Side-chain requirements for a nanobody against a TusE/DsrC/DsvC family sulfur relay protein

The surface covered by the nanobody, on this TusE/DsrC/DsvC family sulfur relay protein from Thiofilum, was made up of short helical stretches and adjoining loops, with charged side chains lying beside aromatic and aliphatic ones. All structures and binding outcomes described here were computed, and none was measured.

Target sequence: MPSILQTVKRDNEGYLLNPDDWSETLMEQLATEQALVLSAEQRSIVLFIREYYEANATVPEARKLLKYMREQWGEDKGTRKYLYQLFPHGYAQQACKMAGMRKPLKLMLDV

Starting nanobody sequence: QVQLQESGGGLVQAGGSLRLSCAASGNISIRYENGWYRQAPGKEREFVAAIDSDDELDYADSVKGRFTISRDNAKNTVYLQMNSLKPEDTAVYYCASNNGFYWGQGTQVTVSS

The predicted pose of the binder on its target:
Amino acid sequence: MPSILQTVKRDNEGYLLNPDDWSETLMEQLATEQALVLSAEQRSIVLFIREYYEANATVPEARKLLKYMREQWGEDKGTRKYLYQLFPHGYAQQACKMAGMRKPLKLMLDV
Amino acid sequence: QVQLQESGGGLVQAGGSLRLSCAASGNISIRYENGWYRQAPGKEREFVAAIDSDDELDYADSVKGRFTISRDNAKNTVYLQMNSLKPEDTAVYYCASNNGFYWGQGTQVTVSS
Repeated sequence: MPSILQTVKRDNEGYLLNPDDWSETLMEQLATEQALVLSAEQRSIVLFIREYYEANATVPEARKLLKYMREQWGEDKGTRKYLYQLFPHGYAQQACKMAGMRKPLKLMLDV
Repeated sequence: QVQLQESGGGLVQAGGSLRLSCAASGNISIRYENGWYRQAPGKEREFVAAIDSDDELDYADSVKGRFTISRDNAKNTVYLQMNSLKPEDTAVYYCASNNGFYWGQGTQVTVSS
């Protein structure tokens, strides 16, 4: 079956060129490119990052994401250990693509 | 070409020490979160240590009290001092910068019993 990844425009690193092309179906297909089947917790983090980006035009620092994780799942799961178990190559690289963001620029990380 | 370069790995006997360095080149800033991660053969990459933009430190439980992460802004370099090394610390060690957007190619640490 054809994937919708073939119908959307992406840059040469795989980031969406138009965030409005994003859907939850596209998110799952982007995760599959990274050899992931998203758990409920991984999905929640991707959606948090997407909402944060829409509000702030940047990627959340780990401490903000860890706070969200603690609020949702408790202290044992609000750790860098758990975050990297969910995204072994780094939440910034993995989750931002799945969230349908444009490639983050240097200035976005300075916020 | 943006690059992080790890160095300082090698073979060491249990109980010994190594200091890993992660030199950032180009326009990569080390003022954001920087961290060390490791991957042993047949295992997933795991968190070791991090220093965030406010200089707050975090360590995996397995290395607390033995490993120290630090940063030298003048040299644009992040360090991992590893003391009291154990065979289970054997792994490829990777550094990451800018909240995990940039990764080095890794340096091998082998601890013999």

Residues are numbered sequentially along each chain, without an antibody numbering scheme. In the starting model, binder E33 and D58 formed salt bridges with target R80, binder D52 and D54 with target R63, and binder R31 with target D110. Framework residues Y37 and W103 lay against target Y84, while F101 in CDR3 rested on target V59, A92, Q93 and P104. Each variant was built from, and compared with, the best design so far, termed the incumbent. All substitutions were in the binder.

With R31G+G100D, computed binding went up. Glycine at 31 in CDR1 gave up the salt bridge to target D110. In CDR3, where G100 had only grazed the target, the aspartate hydrogen-bonded to target Y84 and to the backbone of Y91, A92 and Q93. These last residues begin a helix, where exposed amide groups typically suit a carboxylate. Such capping may explain the gain, although neither substitution was tested alone. This variant became the incumbent.

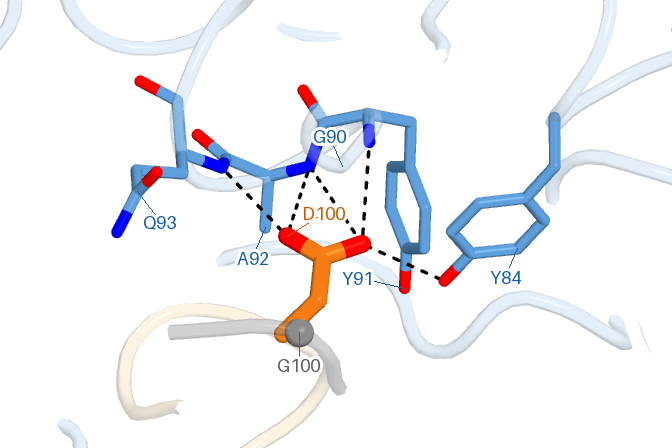
G100D beside target Y84 and G90 to Q93, with the old side chain in gray, the new in orange and target residues in blue. These views use one predicted model apiece and draw its polar contacts as dashes; the description keeps to bonds found in a majority of the models.

D52H+D100S sent computed binding sharply down. No reliable pose emerged, so the new contacts were unknown. The variant lacked both the CDR2 aspartate that had paired with target R63 and the carboxylate at the helix start, and either loss could have mattered.

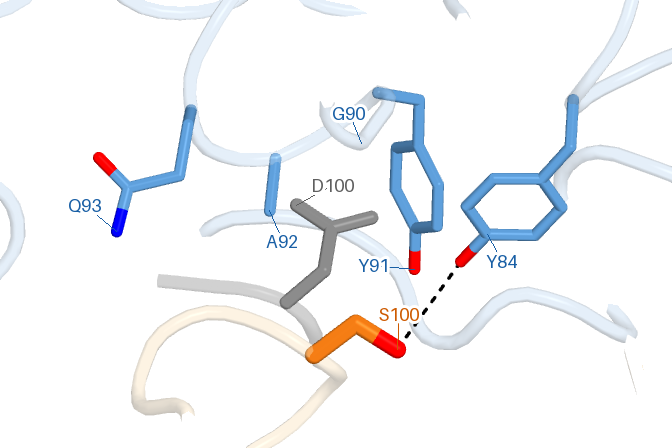
D100S with target Y84 and G90 to Q93.

Computed binding also went far down with E33Y+D54P, which could not be placed with confidence. Binder E33 had packed on target E61 and A62 and paired with R80, and binder D54 had paired with R63. Removing acids from beside these arginines was plausibly costly, and proline may also have strained CDR2.

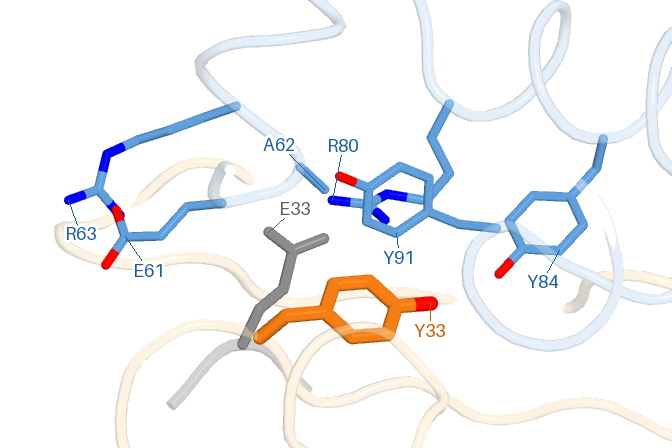
E33Y with target E61, A62, R63, R80 and Y84.

D58F+D100L brought a large fall in computed binding and left the pose uncertain. Phenylalanine could not replace the salt bridge from binder D58 to target R80, and the leucine side chain, though similar to aspartate in shape, could accept no hydrogen bonds from the helix.

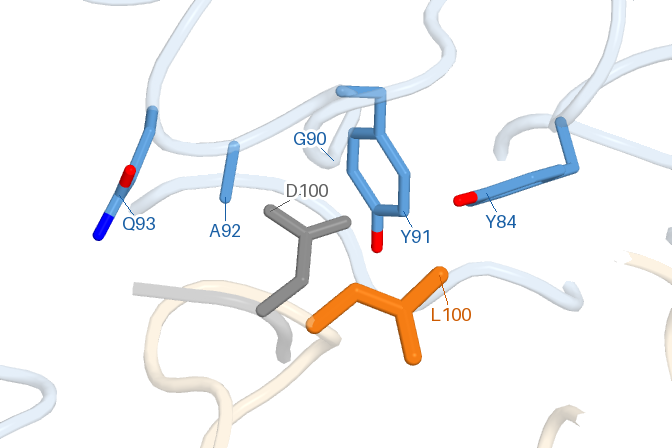
D100L with target Y84 and G90 to Q93.

For D52Y+N99G, computed binding went up. Binder D52 had paired with target R63 but sat close to the like charge of E61. The tyrosine packed on both and hydrogen-bonded to target R80, perhaps suiting this mixed-charge patch better. Glycine at 99 surrendered hydrogen bonds to target P60 and Y91. The pose shifted, bringing binder N27 against target L105 and K106, and binder S29 against L109. The credit could not be divided, and both substitutions passed into the new incumbent.

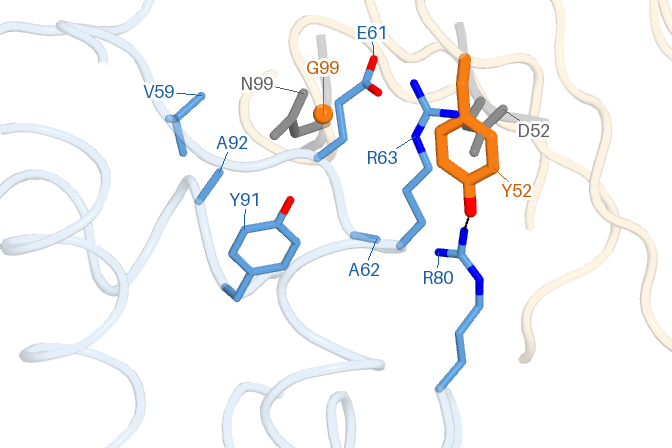
D52Y+N99G with target V59, E61, R63, R80 and Y91.

I28Y+F101Q moved computed binding down. Position 28 in CDR1 was marginal to the interface with either side chain. Binder F101 had packed among target Y15, A92, Q93, K103 and P104, whereas glutamine kept only the P104 packing and made a hydrogen bond to Y15, probably a poor exchange for a buried ring.

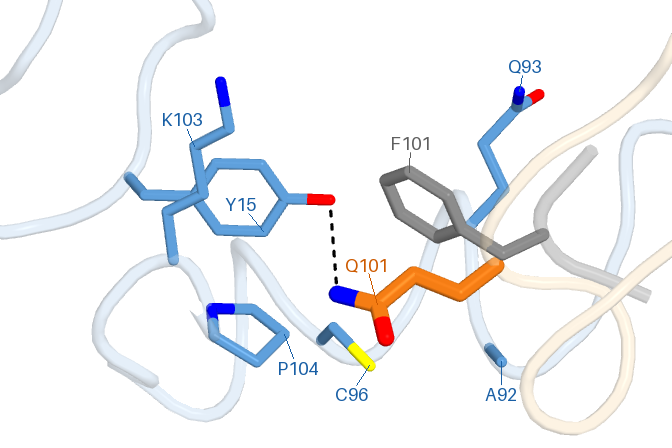
F101Q with target Y15, A92, Q93, K103 and P104.

Computed binding dropped steeply with Y52D+D100F. The restored D52 regained its salt bridge to target R63, along with its proximity to E61, while F100 found no stable contact. The pose moved and binder N27 and S29 lost packing. Since an earlier incumbent had carried D52, the loss of D100 was the likelier main cause.

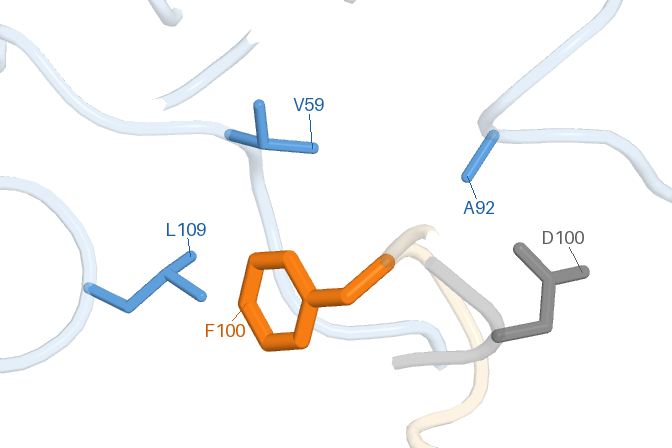
D100F with target V59, A92 and L109, the old binder laid onto the new pose.

Under D100T+F101W, computed binding went down a long way. Tryptophan kept most of the phenylalanine's contacts and reached target C96, but threonine merely brushed the helix start. The larger ring evidently did not compensate for the missing backbone hydrogen bonds, and may have carried its own cost.

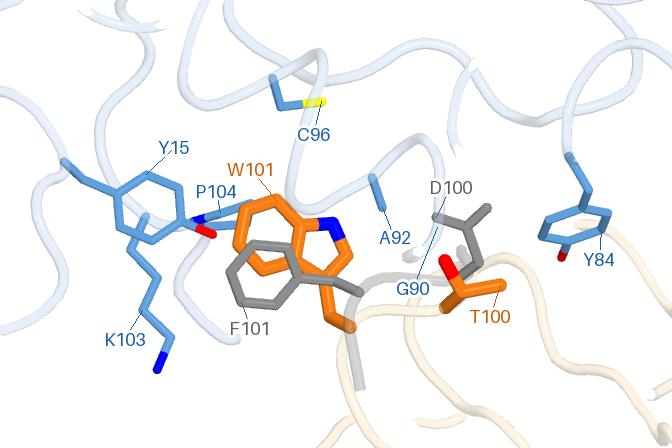
D100T+F101W with target Y15, Y84, G90, A92, C96 and P104.

Y32N+Y102Q took computed binding down. Binder Y32 in CDR1 had packed on target V59, E61 and L109 and hydrogen-bonded to the backbone of V59 and E61, whereas asparagine scarcely reached E61. Glutamine at 102 still packed on target L105, pointing to position 32 as the more probable cause.

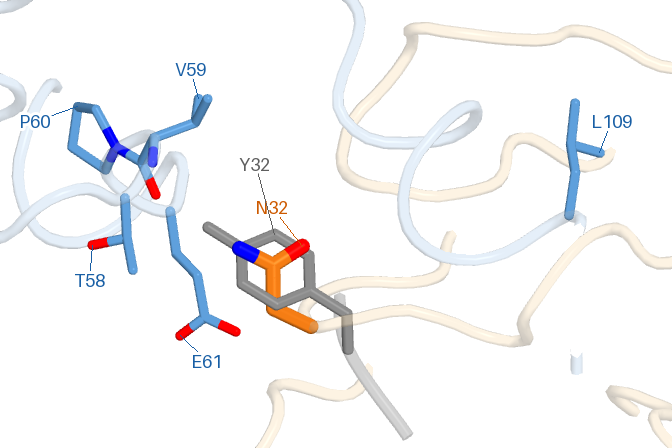
Y32N with target V59, P60, E61 and L109.

A large decline in computed binding followed D100M+F101L. Methionine packed on target Y84 and Y91 without bonding to the backbone, and leucine made only glancing contact with A92 and Q93. Hydrophobic character alone seemed insufficient at these CDR3 positions.

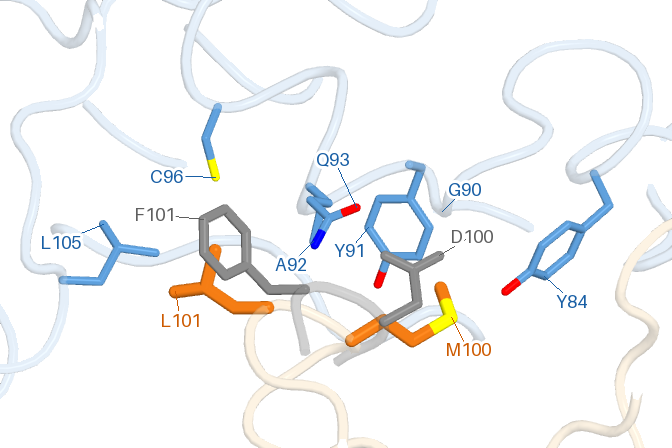
D100M+F101L with target Y84, Y91, A92 and Q93.

With D54P+D100M, computed binding went far down, and no dependable pose was found. The acid facing target R63 and the acid at the helix start were both gone. Each substitution had already appeared in a much poorer variant, but never alone.

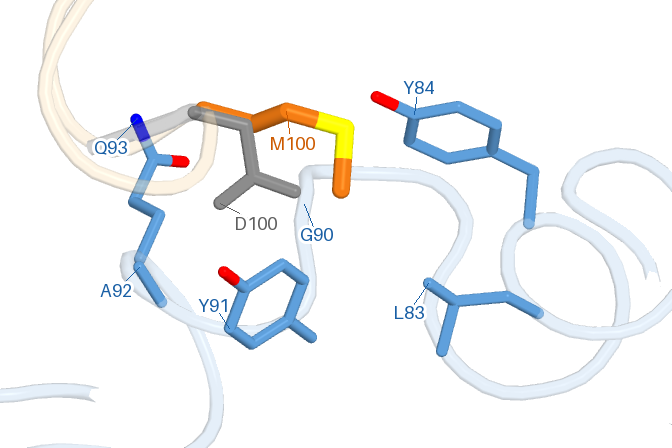
D100M with target Y84 and G90 to Q93, the variant laid onto the earlier design's pose.

S29R+D100E lowered computed binding. Binder S29 had packed on target K106 and L109 and hydrogen-bonded to D110, but arginine formed no salt bridge and hardly engaged this helix. Glutamate bonded to target Y84 and the Y91 backbone, though not to A92. Keeping the charge may have limited the loss, with the longer side chain fitting less well.

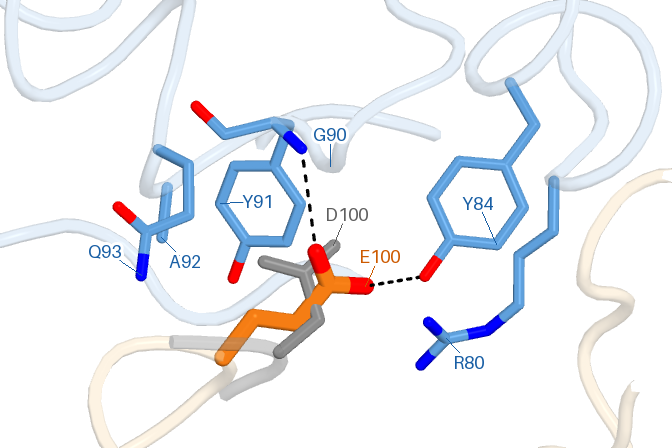
D100E with target Y84, Y91 and A92.

Computed binding went down with E56Y+N98D. Tyrosine at 56 in CDR2 forfeited a salt bridge to target R63. Binder N98 had packed on target L109 and hydrogen-bonded to the P104 backbone, and aspartate did neither, presumably because it cannot donate a hydrogen bond to a carbonyl.

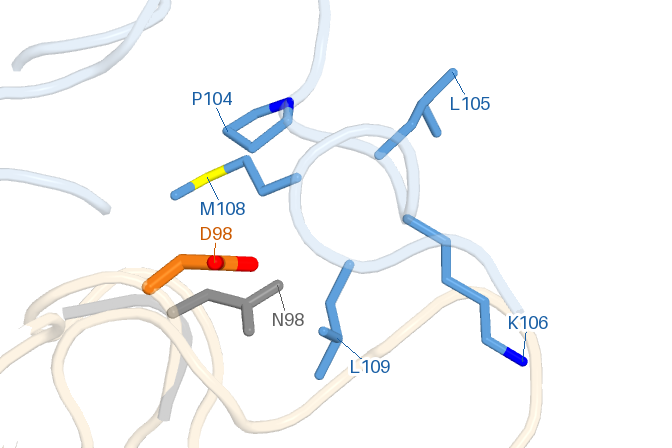
N98D with target P104, L105, K106 and L109.

Y32R+F101Y drove computed binding far down. Arginine only skimmed the target V59 to E61 loop that Y32 had held. Tyrosine at 101 hydrogen-bonded to target Y15 but no longer packed on Y15 or K103. Binder N27 and S29 also lost contacts, suggesting a wider loosening of CDR1.

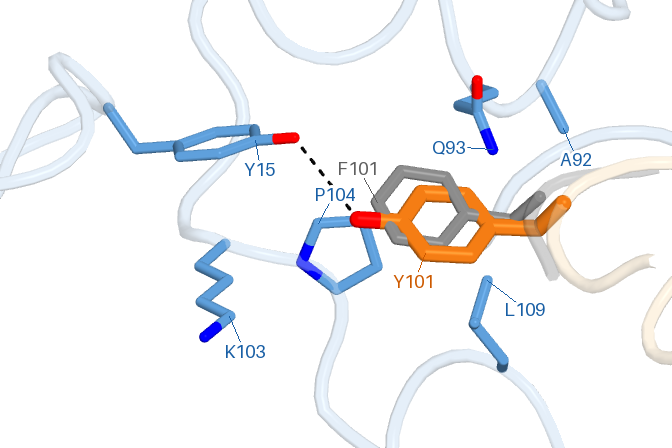
F101Y with target Y15, A92, Q93, K103 and P104.

For Y32G+N98G, computed binding again went down. Both original side chains had packed on target L109 and bonded to the target backbone, and the glycines retained only faint contacts. These losses did not explain why the fall was smaller than with Y32R+F101Y.

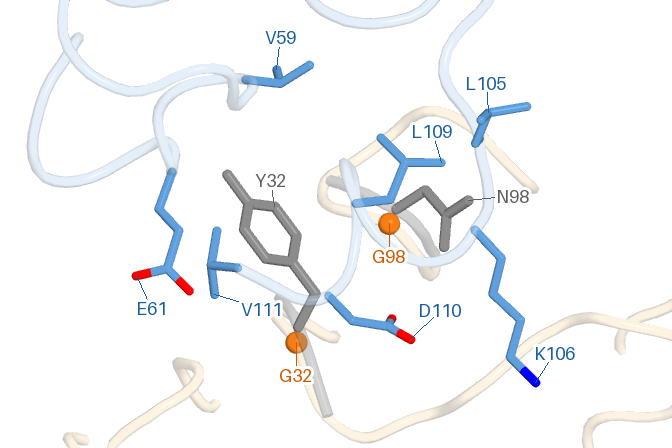
Y32G+N98G with target V59, E61, L105 and L109.

D100S+Y102F reduced computed binding. Phenylalanine preserved the packing on target L105, while serine touched G90 but made none of the aspartate's backbone hydrogen bonds. With so conservative a change at 102, the decline probably arose mainly at 100.

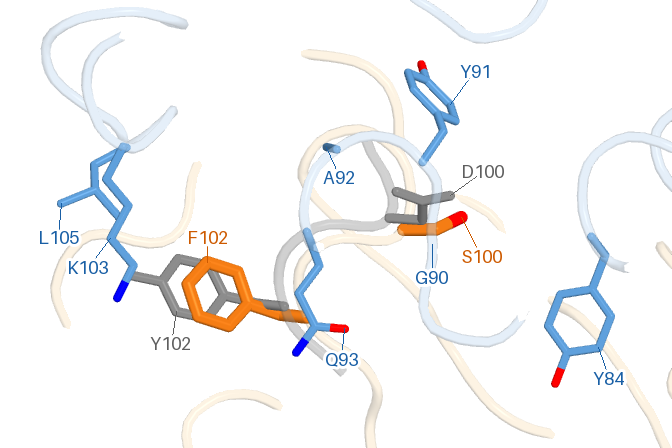
D100S+Y102F with target G90, Y91, A92 and L105.

Computed binding went down heavily with Y32G+D100G. G32 had almost no contact, G100 made just a backbone hydrogen bond to target Q93, and binder N27 and S29 lost packing. The fall exceeded that of Y32G+N98G, suggesting that D100 mattered more than N98.

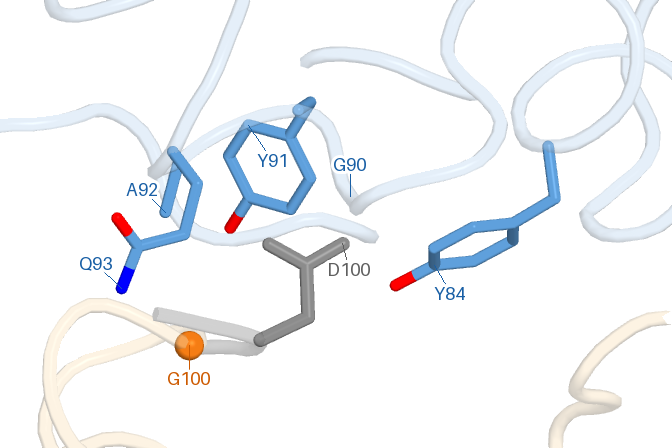
D100G with target Y84 and G90 to Q93.

The best design overall therefore carried R31G+G100D+D52Y+N99G. Its computed binding was far above that of the start, and its interface was predicted with moderate confidence.

Final nanobody sequence: QVQLQESGGGLVQAGGSLRLSCAASGNISIGYENGWYRQAPGKEREFVAAIYSDDELDYADSVKGRFTISRDNAKNTVYLQMNSLKPEDTAVYYCASNGDFYWGQGTQVTVSS

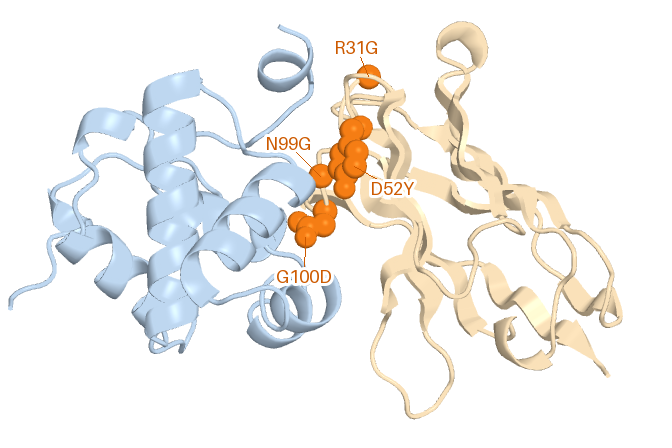
The final complex, with the target in pale blue, the binder in pale orange and side chains differing from the start as orange spheres.

Because substitutions came in pairs, the preferences at individual positions remained inferences. The predictions most consistently favored aspartate at binder position 100, against the helix start at target Y91 and A92. They also favored phenylalanine at 101, among target Y15, A92 and P104, and tyrosine at 32, across target V59, E61 and L109. Around target R63 and R80, the preferred arrangement was acids at binder 33, 54, 56 and 58, with tyrosine at 52 beside target E61. Small polar side chains, serine at 29 and asparagine at 98, suited the target stretch from P104 to D110, while binder positions 31 and 99 tolerated glycine. The changes to avoid, on these predictions, were any replacement of binder D100, especially by a hydrophobic residue, any exchange of the rings at 32 and 101, and removal of the acids at 33, 54, 56 and 58.